The starting design was a nanobody directed at the single-stranded DNA-binding protein of Enterococcus plantarum. All structures and changes in binding described here were computed, and none was measured. Numbering is sequential along each chain.

Target: MERGSLMNADNLVVLNGRLTKEVDLRYSQNGNAVAKFTVAVSRSRKEQDGSRKADFHNCIAFLKTAEIIADHFIKGSMIGIVGELQDNNYEKDGVKHYNKQIVVDTFGFRESRASSDN

Starting nanobody: QVQLVESVGGLVQPGDSLRLSCAASGPGFNRLSIAWFRQVPGKEREFVSHITPTGYIKYADSVEGRFTISRDSAKRTVYLQMNTLAPEDTAAYYCAAGRGVRLRRQPDSSEASWGQGTLVTVSS

Predicted complex (target, then binder):
Amino acid sequence: MERGSLMNADNLVVLNGRLTKEVDLRYSQNGNAVAKFTVAVSRSRKEQDGSRKADFHNCIAFLKTAEIIADHFIKGSMIGIVGELQDNNYEKDGVKHYNKQIVVDTFGFRESRASSDN
Amino acid sequence: QVQLVESVGGLVQPGDSLRLSCAASGPGFNRLSIAWFRQVPGKEREFVSHITPTGYIKYADSVEGRFTISRDSAKRTVYLQMNTLAPEDTAAYYCAAGRGVRLRRQPDSSEASWGQGTLVTVSS
Repeated sequence: MERGSLMNADNLVVLNGRLTKEVDLRYSQNGNAVAKFTVAVSRSRKEQDGSRKADFHNCIAFLKTAEIIADHFIKGSMIGIVGELQDNNYEKDGVKHYNKQIVVDTFGFRESRASSDN
Repeated sequence: QVQLVESVGGLVQPGDSLRLSCAASGPGFNRLSIAWFRQVPGKEREFVSHITPTGYIKYADSVEGRFTISRDSAKRTVYLQMNTLAPEDTAAYYCAAGRGVRLRRQPDSSEASWGQGTLVTVSS
């Protein structure tokens, strides 16, 4: 078991999939970068028509990780994500919204050499 | 919406240096990336460089190593130091403000603000 400055062993998410849209990179009032994006991951099980369903996972990255992801990945890019699952709950106008998001710790490129010109 | 004003360009000789500035007024400078583009008449606009609020920098391959972009938040200004200029650097230079790398990839987005442009001529 890895401990210390490494990832949280009790809460570890690994995704390999494709971006569904352009990364939404924004900066806070303090100039800190925040990137939001969605990763589509195909299920291993095929449906009766031979297709595979996908799950869509909301991801958030901060600071240098956010900037690098936004700079190197576009809609449809393959990406590998390691991070942790966190609540993304909020209350607006008295209504509670229960959401999840994956906070990115590290990422990896999954593109072939032929598609790495971006 | 932010307003951008480029410094005066100029006519220079091959090998010379020139520094352009892009001064911003209005809200939100600390949340905006600033990019430089250039355009030769009859050709498409070309990305030159960008700098984000945190100082993350990207250069076009054609200028990397010769041009340096920097950002002064106190003066609300972004600079482009252009060294070792060559005739192929002749163009109208524009600064633009927008969100992150969307500005680089999609410069014609309605979210971007543009300066008026300034001409840099490098004699052949």

The nanobody sat across a target strand and a neighbouring helix. Its R31 (CDR1) and T52, P53 and T54 (CDR2) gathered around target Y27 on the strand, and both threonines hydrogen-bonded to target E67 on the helix. Binder Y56, K58, V101, R104 and R105 met target D71, further along that helix, while binder R99 paired with target D24.

Y56->G in CDR2 made predicted binding weaker. The tyrosine had lain against target E67 and D71 and hydrogen-bonded to D71, and with glycine the binder could not be placed reliably. Losing the ring probably left that part of the helix uncovered.

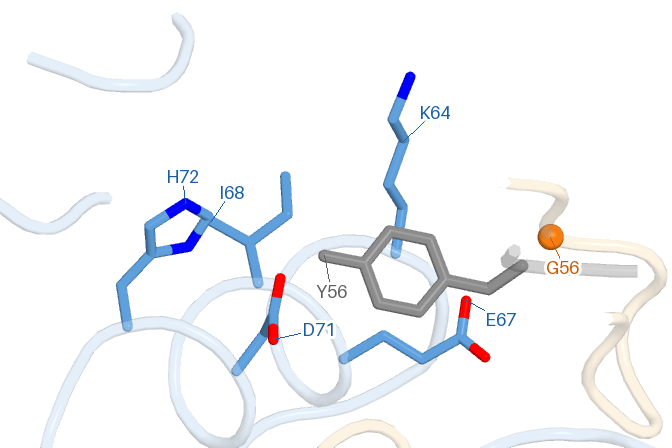
Y56->G near target E67 and D71, with the old side chain in gray, the new in orange and target residues in blue. Here and below, any dashes link polar atoms that lie close in one sampled model; some don't hold up in repeat predictions, and the text doesn't count them.

The variant with V101->L and Q106->H, both in CDR3, was predicted to bind better. Leucine kept valine's contacts with target A70 and D71 and also reached L25, spanning helix and strand. Histidine hydrogen-bonded to target E22 in a loop, where glutamine had found no lasting partner, and binder T52 gained a hydrogen bond to target Y27. Either change could have helped, and both were carried forward.

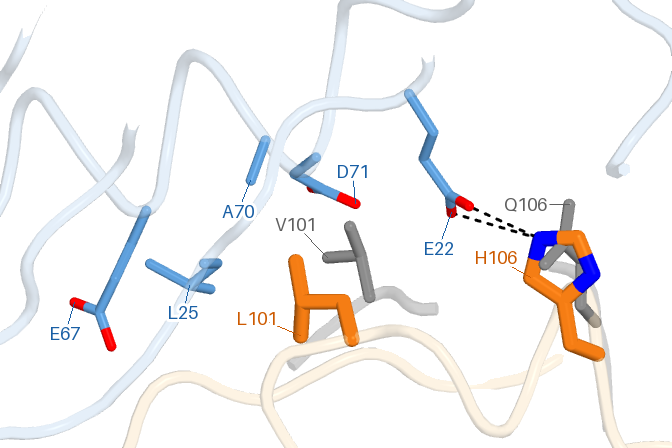
V101->L and Q106->H with target E22, L25, A70 and D71.

P53->T with R105->K was predicted to be strongly affinity-lowering. Proline had rested against target Y27, and arginine had hydrogen-bonded to the backbone of target A70 and D71 while touching I74. The variant had no dependable pose, so the loss could not be traced to either change.

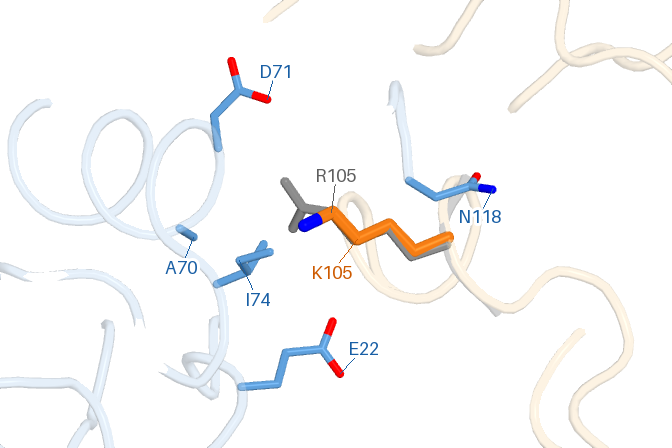
R105->K near target A70, D71 and I74, with the variant laid onto the earlier design's pose.

With T54->S, predicted binding rose. Serine kept the hydrogen bond to target E67 but gave up threonine's contact with Y27, while binder N30 came against target Q29. The hydroxyl seems to have been the useful part, and dropping the methyl may have let CDR2 settle more comfortably. S54 joined the best design so far.

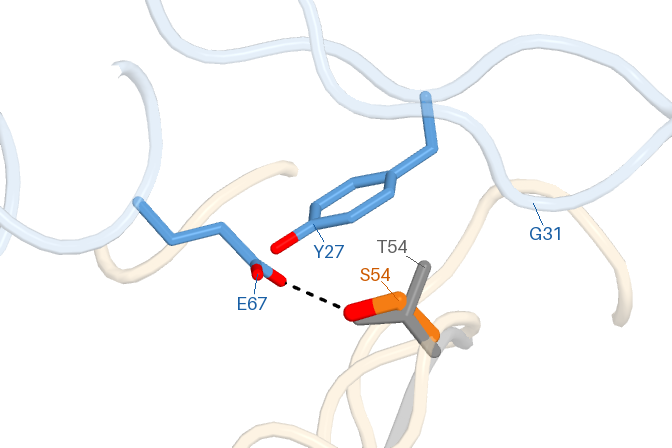
T54->S beside target Y27, G31 and E67.

P53->V with R105->Q made modelled binding much weaker. The same contacts were at stake, proline's with target Y27 and arginine's with A70, D71 and I74, and again no reliable pose emerged. Proline's rigidity may help shape CDR2, though the paired changes left that unsettled.

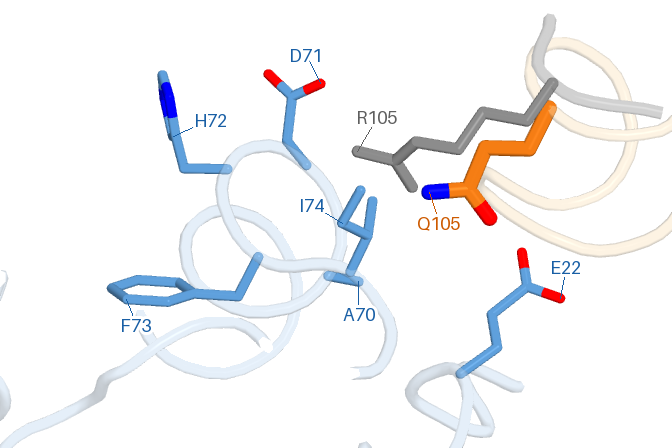
R105->Q near target A70, D71 and I74, with the variant laid onto the earlier design's pose.

The variant with Y56->F and R102->M was expected to bind about equally, and it was not kept. Phenylalanine stayed against target E67 and D71 but lost the hydrogen bond to D71 and a contact with K64. Methionine gave up arginine's salt bridge to target E22, which binder H106 now leaned against. Set beside the glycine result, this suggested that the ring at 56 mattered more than its hydroxyl.

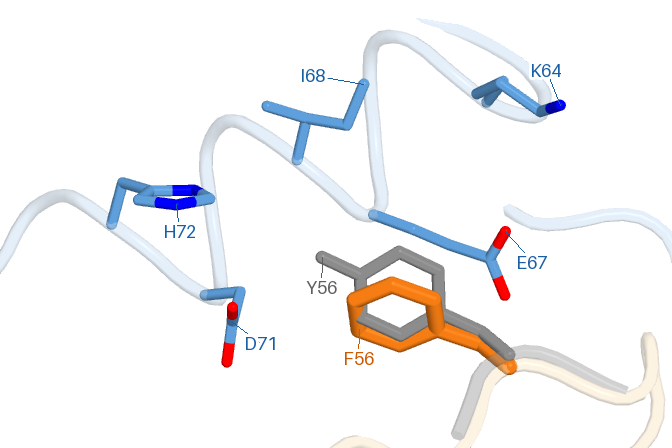
Y56->F beside target K64, E67 and D71.

S54->R was computed to be strongly affinity-lowering. Serine had hydrogen-bonded to target E67, and although arginine can pair with glutamate, the variant had no convincing placement. A site that preferred serine to threonine probably had no room for so long a side chain.

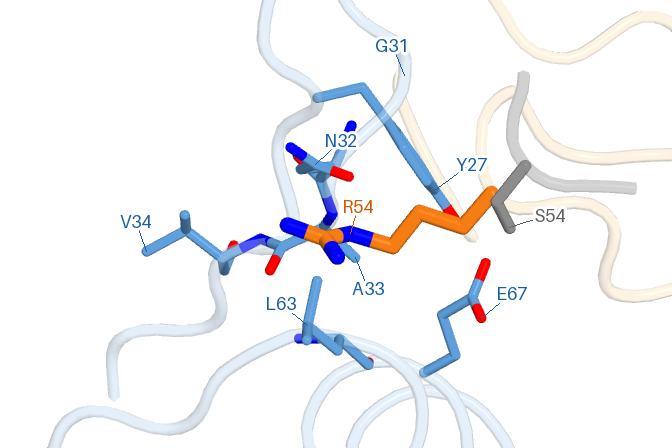
S54->R near target Y27, G31 and E67, with the variant laid onto the earlier design's pose.

Given T52->L and P53->L, predicted binding dropped sharply. Both original residues had touched target Y27, and T52 had hydrogen-bonded to Y27 and E67. The binder took a different pose, with L52 against target D71 and H72 and L53 against D71, hydrogen-bonding through its backbone. Bulkier, nonpolar side chains apparently could not reproduce the fit around Y27.

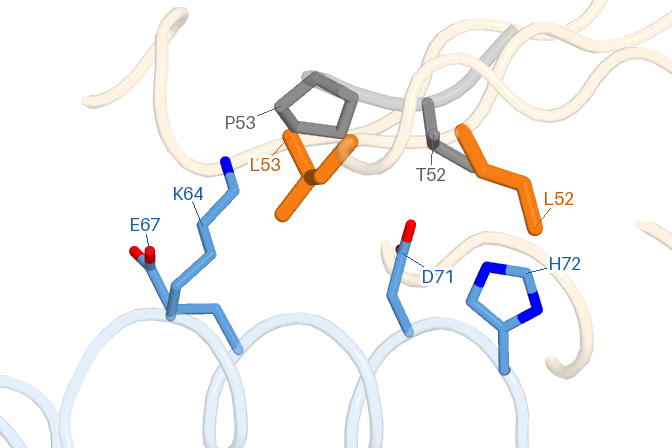
T52->L and P53->L near target E67, D71 and H72, with the old binder laid onto the new pose.

N30->K, R99->E and R105->K together made predicted binding stronger. In CDR1, K30 only grazed target S28 and Q29, where asparagine had rested against Q29. E99 lost the salt bridge to target D24 but removed a positive charge from beside target R26, which it hardly contacted. K105 kept the hydrogen bond to the D71 backbone and lay against that residue, letting go of A70 and I74, and binder H106 added contact with target E22.

Relief of repulsion near R26 is a plausible explanation, but no change was tested alone. All three were carried forward. Since lysine was acceptable at 105 here, P53->T became the likelier cause of the earlier loss.

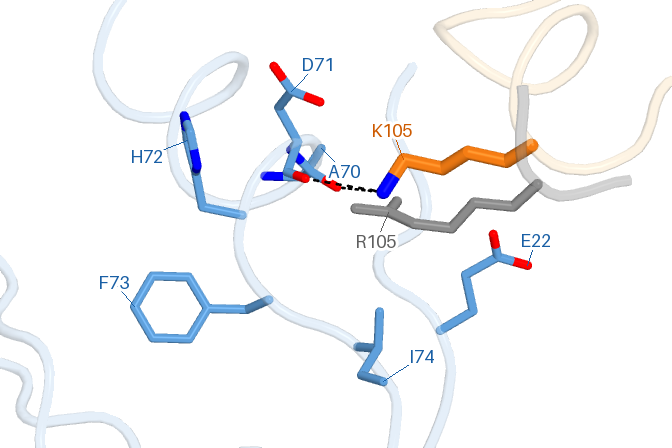
R105->K beside target A70, D71 and I74.

The variant with T52->K and K58->H was predicted to bind far worse. It replaced the hydroxyl that bonded to target Y27 and E67, along with the lysine that formed a salt bridge with D71, and no trustworthy pose was found. Lysine may have been too long for position 52, and histidine, being shorter and mostly neutral, is a poor substitute for lysine at 58.

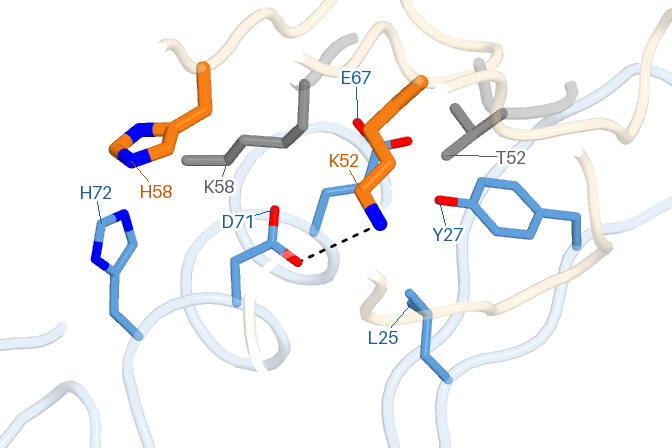
T52->K and K58->H near target Y27, E67 and D71.

Y56->F with L101->N was modelled as strongly affinity-lowering. F56 again covered target E67 and D71 without the hydrogen bond. N101 still touched target L25 and bonded to the V23 backbone, but it left A70 and D71. Binder K105 also lost D71, and binder R102 came close to the like-charged target R26. As F56 had been tolerated in another pairing, the polar residue at 101 was the likelier cause.

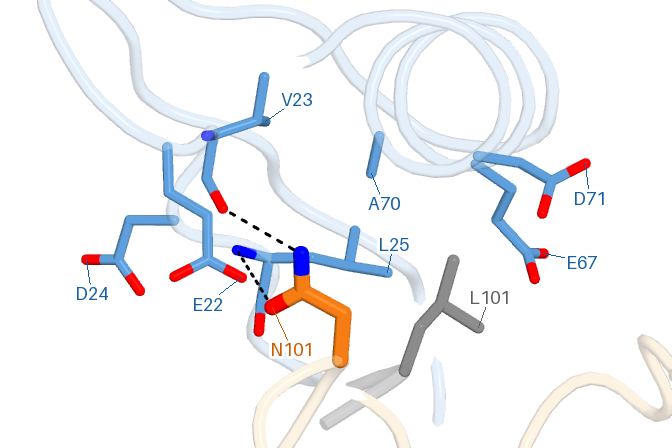
L101->N among target V23, L25, A70 and D71.

With S54->T, L101->A and K105->R, computed binding fell steeply. T54 and R105 recovered their earlier contacts, but alanine lost target L25 and only brushed A70 and D71. Binder R31, T52 and H106 each lost some contact, while E99, R102 and R104 gained some. A gap left by the smaller side chain at 101 would fit the result, although the return to threonine, already less favored at 54, may have contributed.

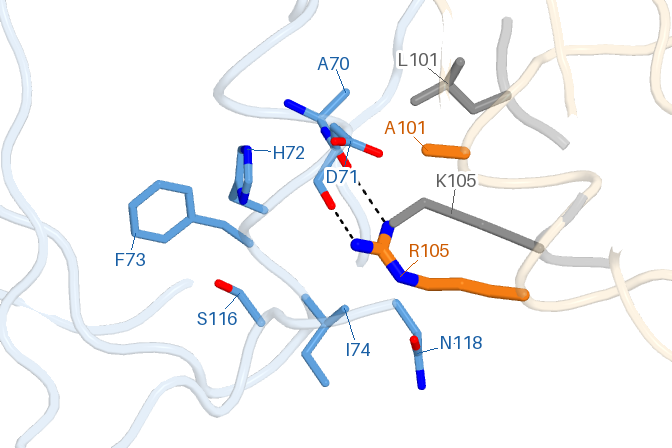
K105->R and L101->A near target A70, D71 and I74.

K105->S made predicted binding weaker. Serine hydrogen-bonded to target E22 instead of the D71 backbone, and binder H106 no longer leaned against E22. A long, positive side chain probably suits this spot because it can reach the exposed backbone carbonyls at the end of the helix.

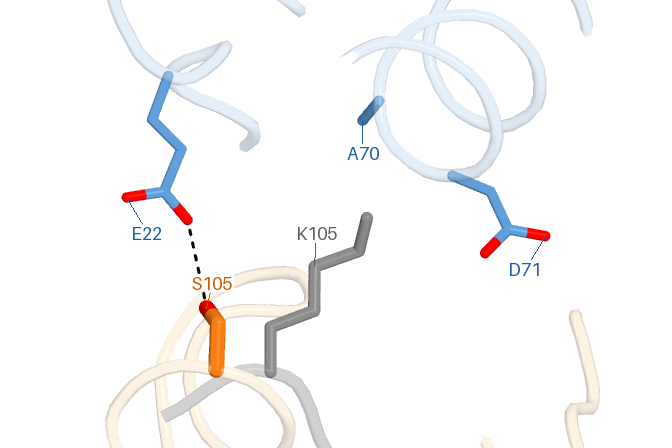
K105->S near target E22, A70 and D71.

The variant with T52->S and L101->Y was expected to bind much worse. S52 kept its contact with target Y27 and its hydrogen bond to E67, but not the hydrogen bond to Y27. Tyrosine touched the same target residues as leucine had, yet binder K105 lost D71 and H106 loosened against E22. The larger ring may have displaced CDR3, though its effect could not be separated from that of S52.

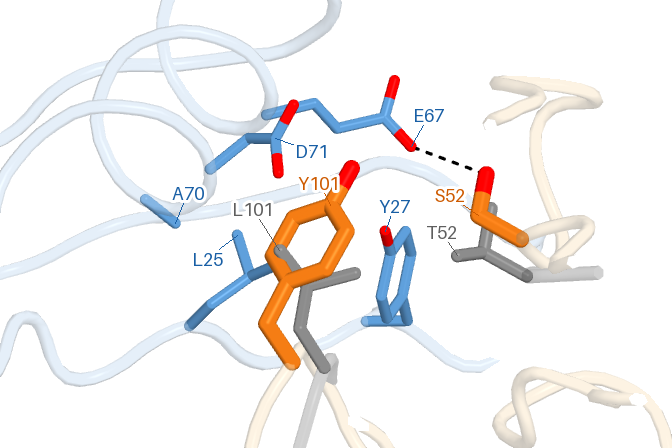
L101->Y and T52->S among target L25, Y27, E67, A70 and D71.

K58->N with H106->R was predicted to be affinity-lowering. Asparagine scarcely reached target D71, so the salt bridge there was lost, while R106 formed one with target E22 in place of histidine's hydrogen bond and close contact. Binder K105 lost its bond to the D71 backbone, and R102 approached target R26. The new charge pair apparently did not make up for the weaker hold on D71.

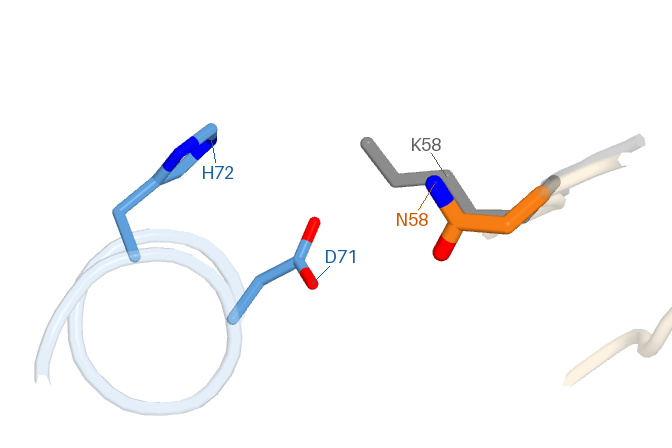
K58->N beside target D71 and H72.

The best design overall carried N30->K, T54->S, R99->E, V101->L, R105->K and Q106->H. It was predicted to bind far better than the start, with moderate confidence in the modelled interface.

Final nanobody: QVQLVESVGGLVQPGDSLRLSCAASGPGFKRLSIAWFRQVPGKEREFVSHITPSGYIKYADSVEGRFTISRDSAKRTVYLQMNTLAPEDTAAYYCAAGEGLRLRKHPDSSEASWGQGTLVTVSS

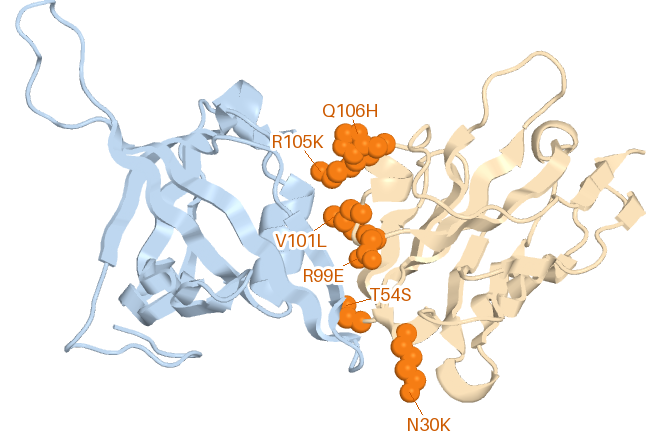
The final complex, with the target in pale blue, the binder in pale orange and side chains that differ from the start as orange spheres.

The predictions favored a binder that held target Y27 on the strand together with E67 and D71 on the helix. Around Y27 and E67, that meant a compact CDR2 with threonine at 52, proline at 53 and serine at 54. Around D71, it meant an aromatic ring at 56 and positive side chains at 58, 104 and 105, although 104 was never varied. Leucine at 101 supplied a medium-sized hydrophobic link between target L25 and A70. H106 beside target E22, and the removal of a positive charge beside target R26, appeared in improved designs but only alongside other changes.

The predictions disfavored a bulky residue at 54, glycine at 56 and serine at 105. On the less direct evidence of combined changes, they also argued against replacing T52 or P53, losing the charge at 58, and putting a tiny, polar or large aromatic side chain at 101.